A binder for this site on adenosylcobinamide kinase from Lachnospiraceae has to cover a patch of small and nonpolar residues while accommodating the charges around it. A target helix exposes glycine, cysteine, threonine and alanine alongside glutamate, arginine and lysine, and the neighbouring strands and loop add aliphatic side chains, further charges and backbone polar groups.

Target sequence: MILIIGGAYQGKQSYASKTYNLTDPDWKDGQTCTIEDLKTAKAVHHFHSFIRRELEEGGSVRDLAEMIWKENPDLIIVTDEVGYGIVPMDAKDREWREACGRVCTKLAAHAAQVVRVCCGIGTQLK

Starting minibinder, 63 residues: SPEEEAEEFLIELFKEYELDTEELRELFKELREKGHSVAILLIYVHNGADIAGFAELIKEIIS

Co-folded model of the target and the binder:
Amino acid sequence: MILIIGGAYQGKQSYASKTYNLTDPDWKDGQTCTIEDLKTAKAVHHFHSFIRRELEEGGSVRDLAEMIWKENPDLIIVTDEVGYGIVPMDAKDREWREACGRVCTKLAAHAAQVVRVCCGIGTQLK
Amino acid sequence: SPEEEAEEFLIELFKEYELDTEELRELFKELREKGHSVAILLIYVHNGADIAGFAELIKEIIS
Repeated sequence: MILIIGGAYQGKQSYASKTYNLTDPDWKDGQTCTIEDLKTAKAVHHFHSFIRRELEEGGSVRDLAEMIWKENPDLIIVTDEVGYGIVPMDAKDREWREACGRVCTKLAAHAAQVVRVCCGIGTQLK
Repeated sequence: SPEEEAEEFLIELFKEYELDTEELRELFKELREKGHSVAILLIYVHNGADIAGFAELIKEIIS
């Protein structure tokens, strides 16, 4: 498992594609993909948006990191770190940020690599 | 070291929010004993999560 993190618009997906030799068909989009896609895909981006969608649909993400580790341990995951900026007053946005932090930290615990990308440059955390 | 810098940052953050740092230090030791880096916990902070949830998160990782 590989986790690629950083701010929005840092070139995370391009970095991952270059580093791990991925092409457009290898990618699932967290904005539109299904949980079944996560079980079989080579890579997913916008994973923070997948978490948002699951929460908006009334689903739980509590076991999401463990499910991915069990079903697709080689998945490459690209996600924004969504905590940059002022914390909104909206309780749903707070719940989403909490879920992103919790799920992504659990993924990082399983991951062989964790890379933060800033302006197209990767820094290895793990 | 990045590991020590992450630990120092998190301890100082807990002090600023008047949270229990003694429990946190013990949880960091347990986390390391399970083979995990304390630096991964920075992901939780950088997603804007409530740092009062740290102890529960660490316990879930090491269980």

In the starting model, binder helix 3 lay against this surface through I40, I43, Y44, H46 and N47, flanked by the loop residues H36, A49 and D50. Binder helix 4 brought E56, L57 and E60 to the basic edge formed by target R102 and K106. All structures and changes in binding described here were computed, and none was measured.

## Trial 1: Y44D

Y44D sharply decreased predicted affinity relative to the starting design. The binder's tyrosine had rested on target E98, G101 and R102 and hydrogen-bonded to E98. The variant could not be placed with confidence, but aspartate probably covers too little of the flat surface at the glycine, and it would bring a negative charge near E98.

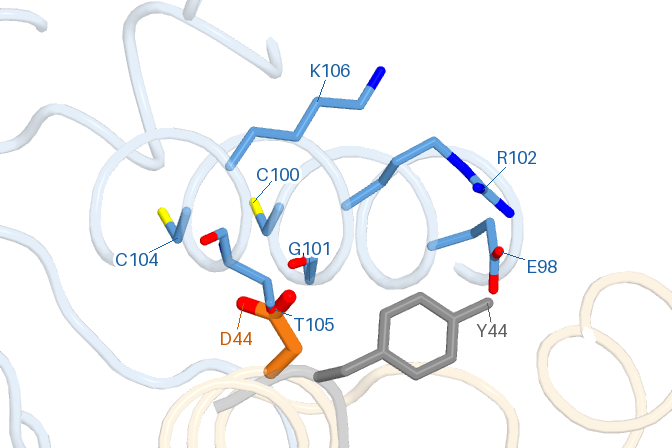
Y44D laid onto the earlier pose, with the old side chain gray, the new one orange and target residues, including E98, G101 and R102, blue. Only one of the repeated predictions is pictured each time, with dashes for its possible hydrogen bonds; only those that persist from model to model count as bonds in the text.

## Trial 2: N47T

With N47T, the binder was predicted to bind far more weakly. This helix 3 asparagine had fitted among target E81, V82, C100 and G101, with a hydrogen bond to the V82 backbone. No reliable pose emerged for threonine, whose shorter, branched side chain presumably cannot reach the target loop in the same way.

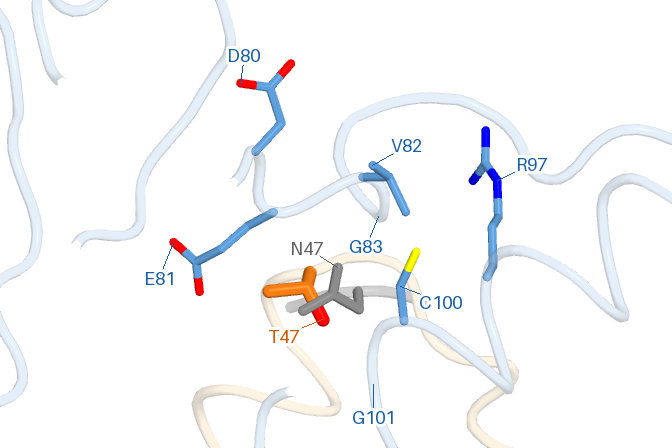
N47T superimposed on the earlier pose, near target E81, V82, C100 and G101.

## Trial 3: H36N/D50S

The double mutation H36N/D50S was far inferior by the score. Binder H36 had touched target A109 and hydrogen-bonded to its backbone, while binder D50 used its own backbone to bond to target E98. Serine could in principle keep that bond, so altered loop shape is one possibility. With the binding mode uncertain and two loops changed, neither mutation can be singled out.

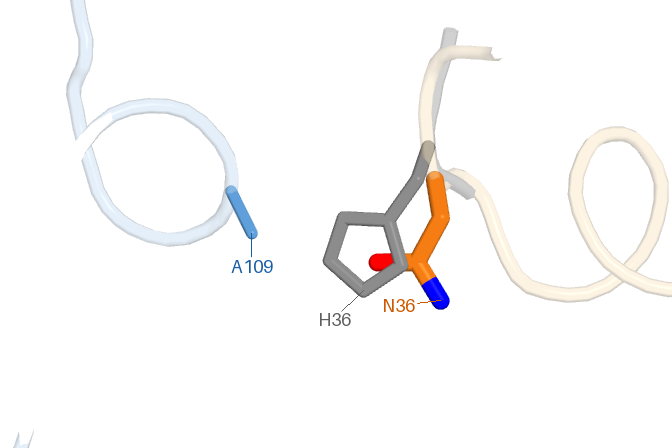
H36N on the earlier pose, beside target A109.

## Trial 4: Y44E

Y44E greatly reduced predicted binding. Glutamate is longer than aspartate, yet it too gave no dependable arrangement over target E98, G101 and R102. Extra reach apparently could not compensate for exchanging a broad aromatic ring for a carboxylate next to an acidic target residue.

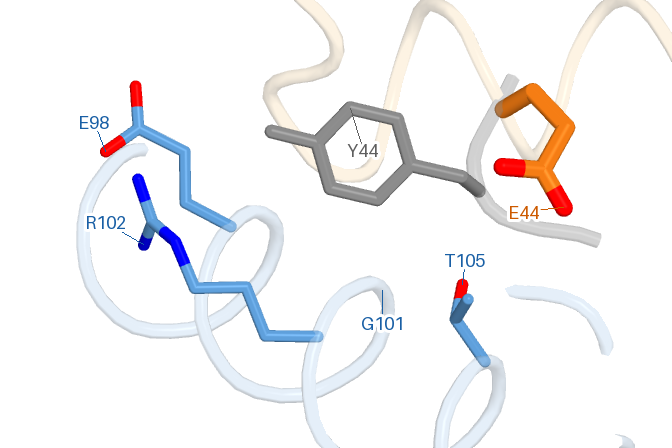
Y44E with target E98, G101, R102 and T105.

## Trial 5: I43T

The modelled interface deteriorated severely with I43T. From helix 3, the isoleucine had contacted target I5 on a strand and C104 on the helix, a distinctly nonpolar spot. Threonine keeps the branching but is smaller and carries a hydroxyl that is probably costly to bury there, although the variant's placement was too uncertain to show this.

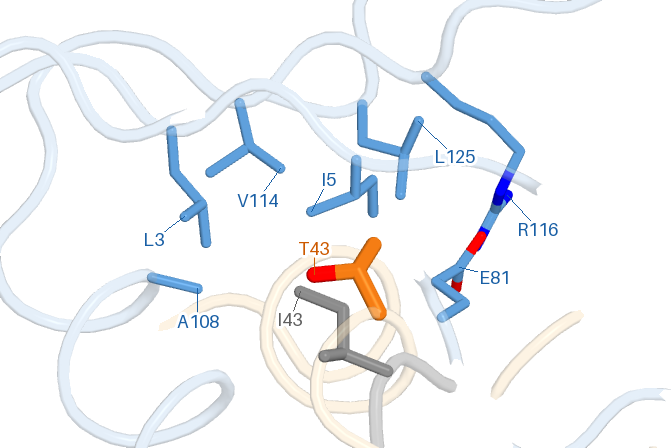
I43T overlaid on the earlier pose, among target L3, I5, A108 and V114.

## Trial 6: I40V

Predicted affinity decreased with I40V, though less than in the preceding trials. Binder I40, on helix 3, had covered target T105, A108 and A109. Valine is only one carbon smaller, but no convincing pose resulted. Such short target side chains may leave the binder to supply the reach needed for close packing.

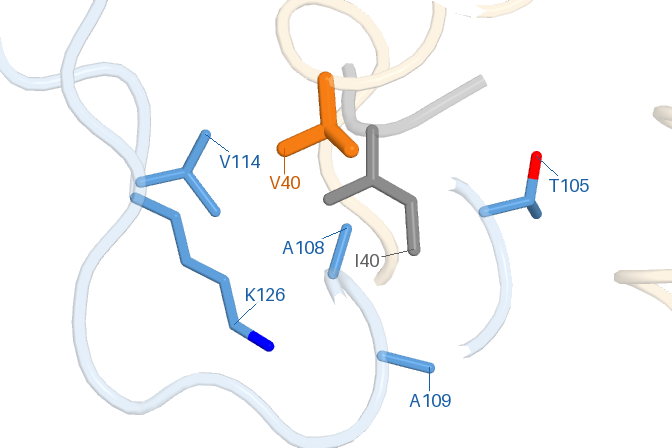
I40V facing target T105, A108 and A109.

## Trial 7: E60L

E60L was predicted to bind much more weakly than the starting design. The helix 4 glutamate had formed salt bridges with target R102 and K106 and lain against the lysine. The variant had no well-defined position on the target. Leucine could touch the aliphatic parts of those residues but cannot pair with their charges, which is the likely cost.

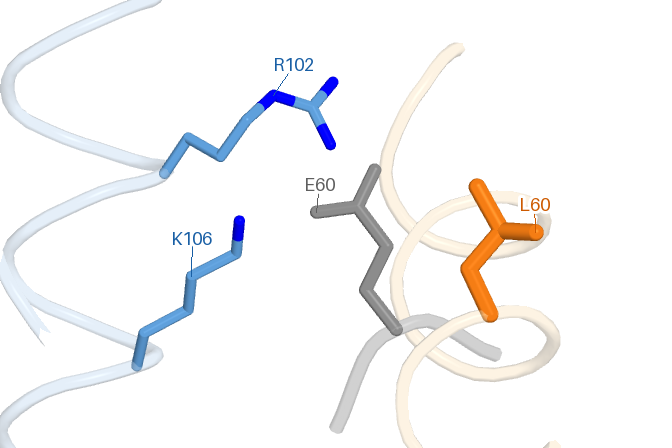
E60L on the earlier pose, with target R102 and K106.

## Trial 8: D50E

D50E lowered predicted affinity by a wide margin. The binder loop had bonded to target E98 through the D50 backbone, which glutamate shares, so the contacts do not explain the loss, and the new pose was unreliable. Aspartate often stabilizes turns by bonding to nearby backbone, and it may do so here.

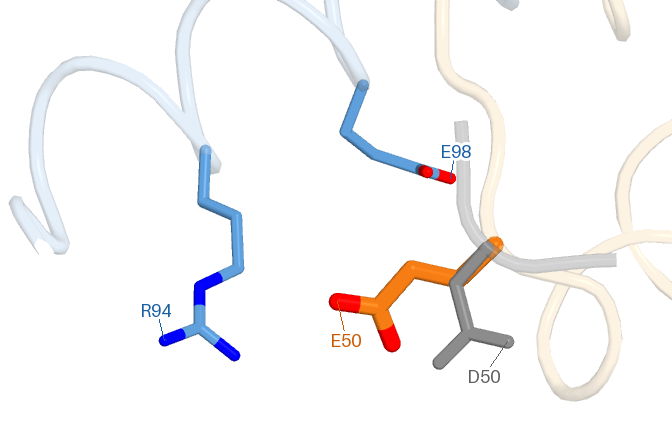
D50E laid onto the earlier pose, near target R94 and E98.

## Trial 9: E56H

Predicted binding was strongly reduced by E56H. The helix 4 glutamate had made a salt bridge with target R102, whereas the histidine variant could not be positioned reliably. Less negative charge near this basic edge, or a poorly accommodated ring, could be responsible; the result does not establish that the bridge itself was required.

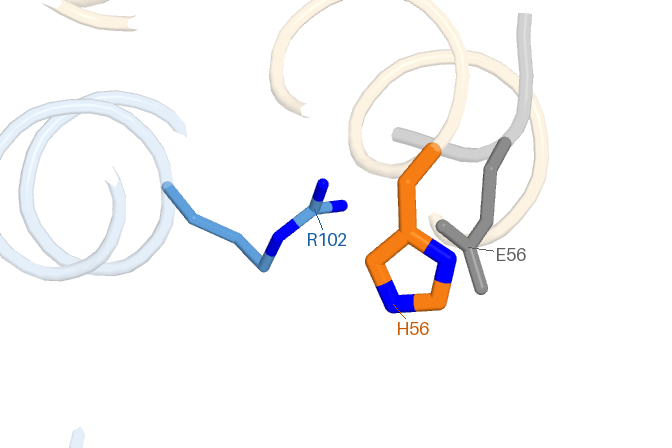
E56H superimposed on the earlier pose, beside target R102.

## Trial 10: Y44H/I61F

Y44H/I61F was far inferior by the score, so the starting sequence remained the best design so far. Histidine offers a smaller, more polar ring than tyrosine to target E98, G101 and R102. Binder I61, on helix 4, had only grazed target T105, K106 and A109, where phenylalanine might crowd. No trustworthy pose was obtained, and either mutation could account for the loss.

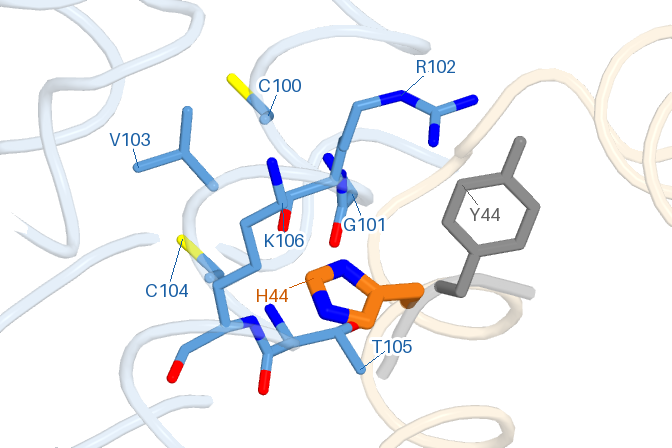
Y44H on the earlier pose, over target G101, R102 and T105.

## Trial 11: F9Y

F9Y increased predicted affinity and was carried forward. Neither phenylalanine nor tyrosine at this helix 1 position made a persistent contact with the target, so the interface offers no direct explanation. The added hydroxyl may have acted within the binder's own fold.

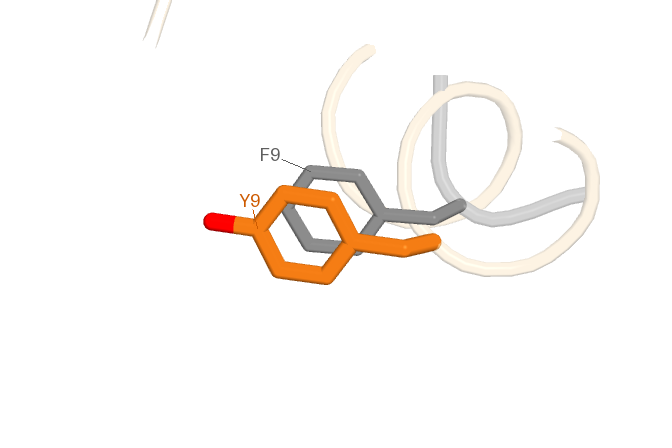
F9Y, with no target residue close enough to draw.

## Trial 12: L31M

Adding L31M to F9Y improved predicted binding, and the pair became the best design so far. This helix 2 position had no lasting target contact before or after. Elsewhere, binder I61 gained packing against target A109 as binder H36 lost it. The flexible methionine may have let the binder's helices settle a little differently.

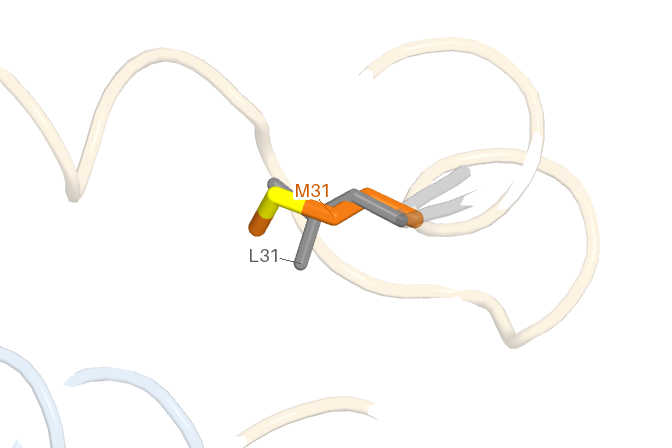
L31M, with no target residue near enough to show.

## Trial 13: I43V/D50E

I43V/D50E made the modelled interface deteriorate markedly relative to F9Y/L31M. Binder V43 kept target C104 and picked up T105 but no longer reached I5, while binder E50 retained the backbone bond to target E98. Binder H46 lost its hydrogen bonds to target E81 and R116, now merely resting against the arginine, and binder N47 lost its packing on E81.

A shorter residue at 43 may have unsettled this end of helix 3. However, D50E had already been damaging alone, so the valine's share is unknown.

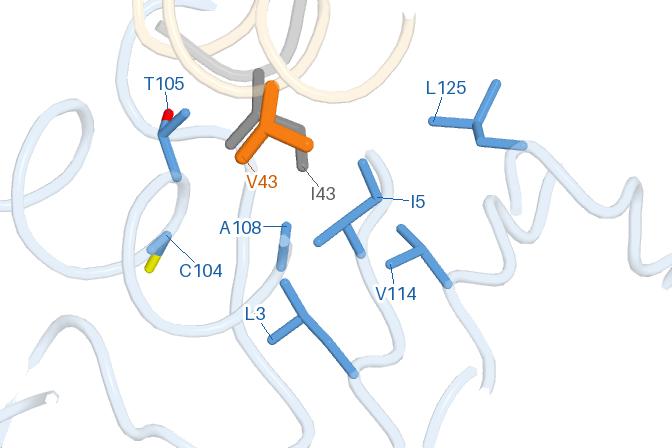
I43V among target L3, I5, C104 and T105.

## Trial 14: I43L/E56Q

The I43L/E56Q variant was predicted to bind far more weakly than the best design so far. Leucine preserves the volume that had met target I5 and C104 but branches differently, and glutamine removes the charge that had paired with target R102. Shape, charge or both could matter, and the complex was too poorly defined to separate them.

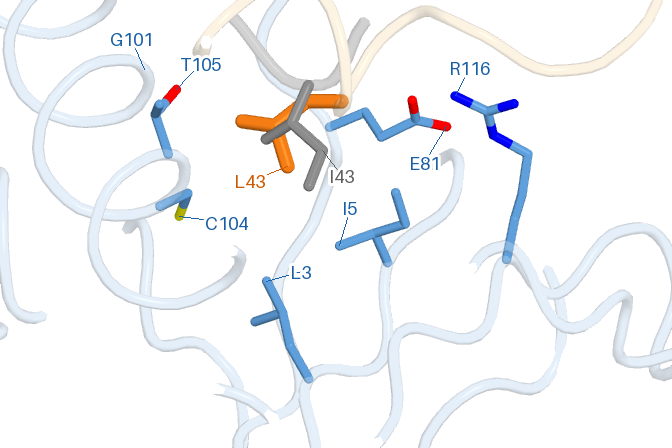
I43L near target I5, E81, C104 and R116.

## Trial 15: E3Y

E3Y caused a large decrease in predicted affinity. Neither residue at this helix 1 position engaged the target consistently, yet the binder shifted, losing the hydrogen bond from its H46 to target R116 and the packing of its I61 on target A109. How the mutation produced that shift is unclear, though glutamate near a helix's amino terminus often helps stabilize it.

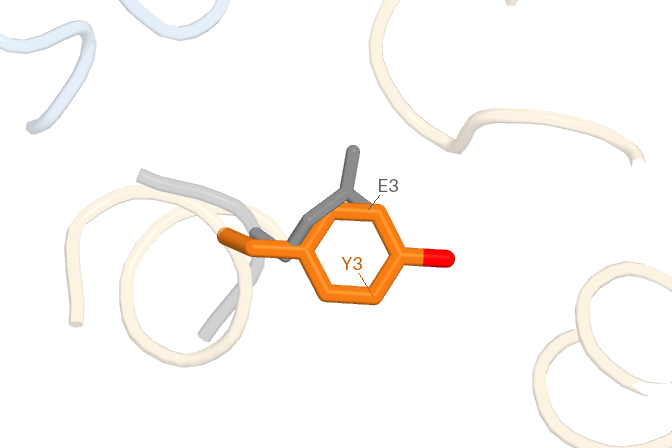
E3Y with the old binder laid onto the new pose and no target residue close enough to draw.

## Trial 16: F54L/E56D

F54L/E56D was predicted to bind much more tightly, and both mutations joined F9Y/L31M in the best design so far. Binder position 54, on helix 4, had no sustained target contact with either side chain. The shorter D56 gave up the salt bridge to target R102 without a steady replacement, so that bridge was dispensable in this setting.

The contacts do not account for the gain. Leucine may have improved internal packing while aspartate kept negative charge near the target's basic edge, but neither was tested alone.

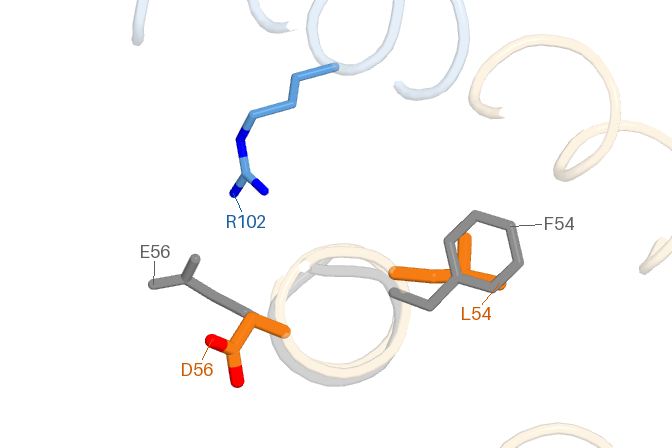
F54L and E56D, with target R102.

## Trial 17: I40R

Predicted binding was greatly reduced by I40R. In the best design so far, binder I40 contacted target K126 as well as T105, A108 and A109. Arginine gave no credible pose, plausibly because it brings a long, positively charged side chain to a largely nonpolar patch beside a lysine. Together with I40V, this suggests that both size and hydrophobicity matter here.

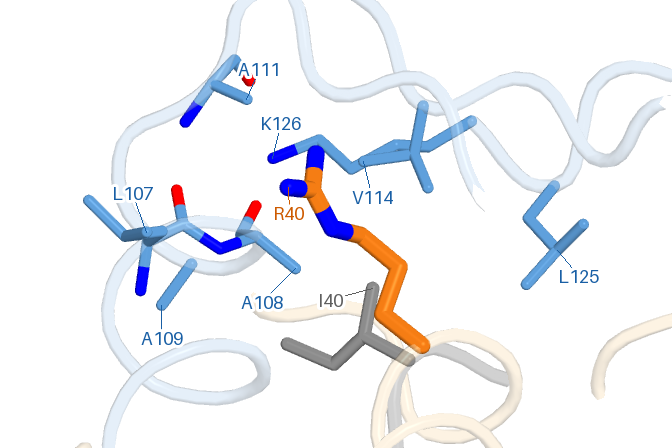
I40R overlaid on the earlier pose, near target A108, A109 and K126.

## Trial 18: A49S/L57K

A49S/L57K was far inferior by the score and was not kept. Binder A49 had touched target E98, and binder L57 had lain against target R102, T105 and K106. Lysine between two basic residues would probably be repelled, but the variant's placement was uncertain, and a contribution from the loop serine cannot be excluded.

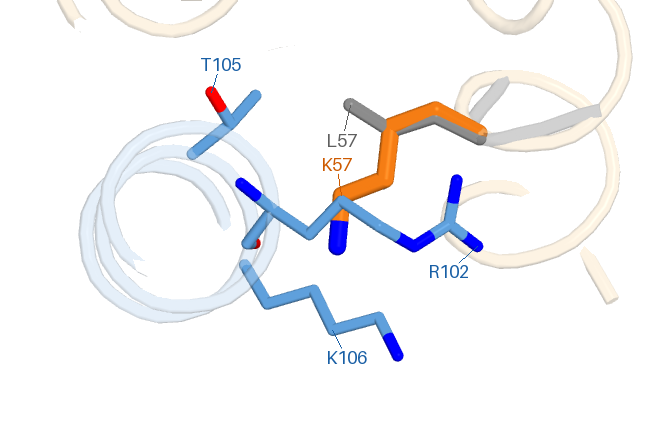
L57K on the earlier pose, with target R102, T105 and K106.

## The overall best design

F9Y/L31M/F54L/E56D was the best design overall, with a confidently modelled interface and far higher predicted affinity than the start. None of its four changed residues held a steady target contact, which suggests that the gains were indirect.

Final sequence: SPEEEAEEYLIELFKEYELDTEELRELFKEMREKGHSVAILLIYVHNGADIAGLADLIKEIIS

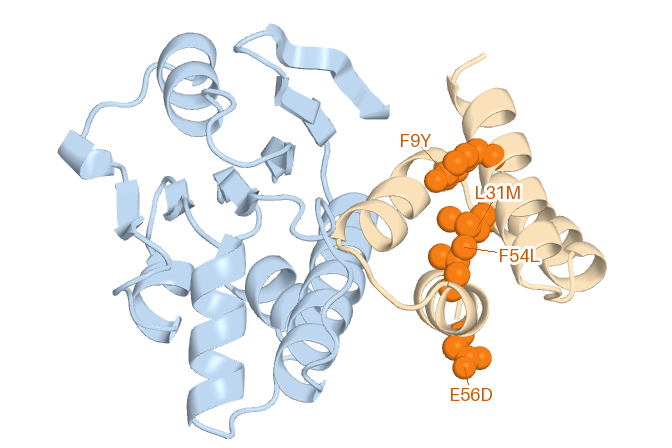
The final complex, with the target pale blue, the binder pale orange and side chains that differ from the start as orange spheres.

## What this target wants

The predictions favor an interface carried by binder helix 3. Isoleucine suits position 40, over target T105, A108 and A109, and position 43, against target I5 and C104. Tyrosine at 44 covers target G101 and bonds to E98. The polar end pairs binder H46 with target E81 and R116, and binder N47 with the target V82 backbone, although H46 was never varied. In the following binder loop, aspartate is preferred at 50.

On binder helix 4, the predictions favor keeping nonpolar L57 and acidic E60 against target R102 and K106, and probably an acidic residue at 56, even without a salt bridge. They argue against shrinking or adding polarity to the two isoleucines, placing an acid at 44, shortening N47, or bringing positive charge toward the target's basic residues. Positions that do not touch the target deserve exploring with care, since mutations there moved predicted binding in both directions.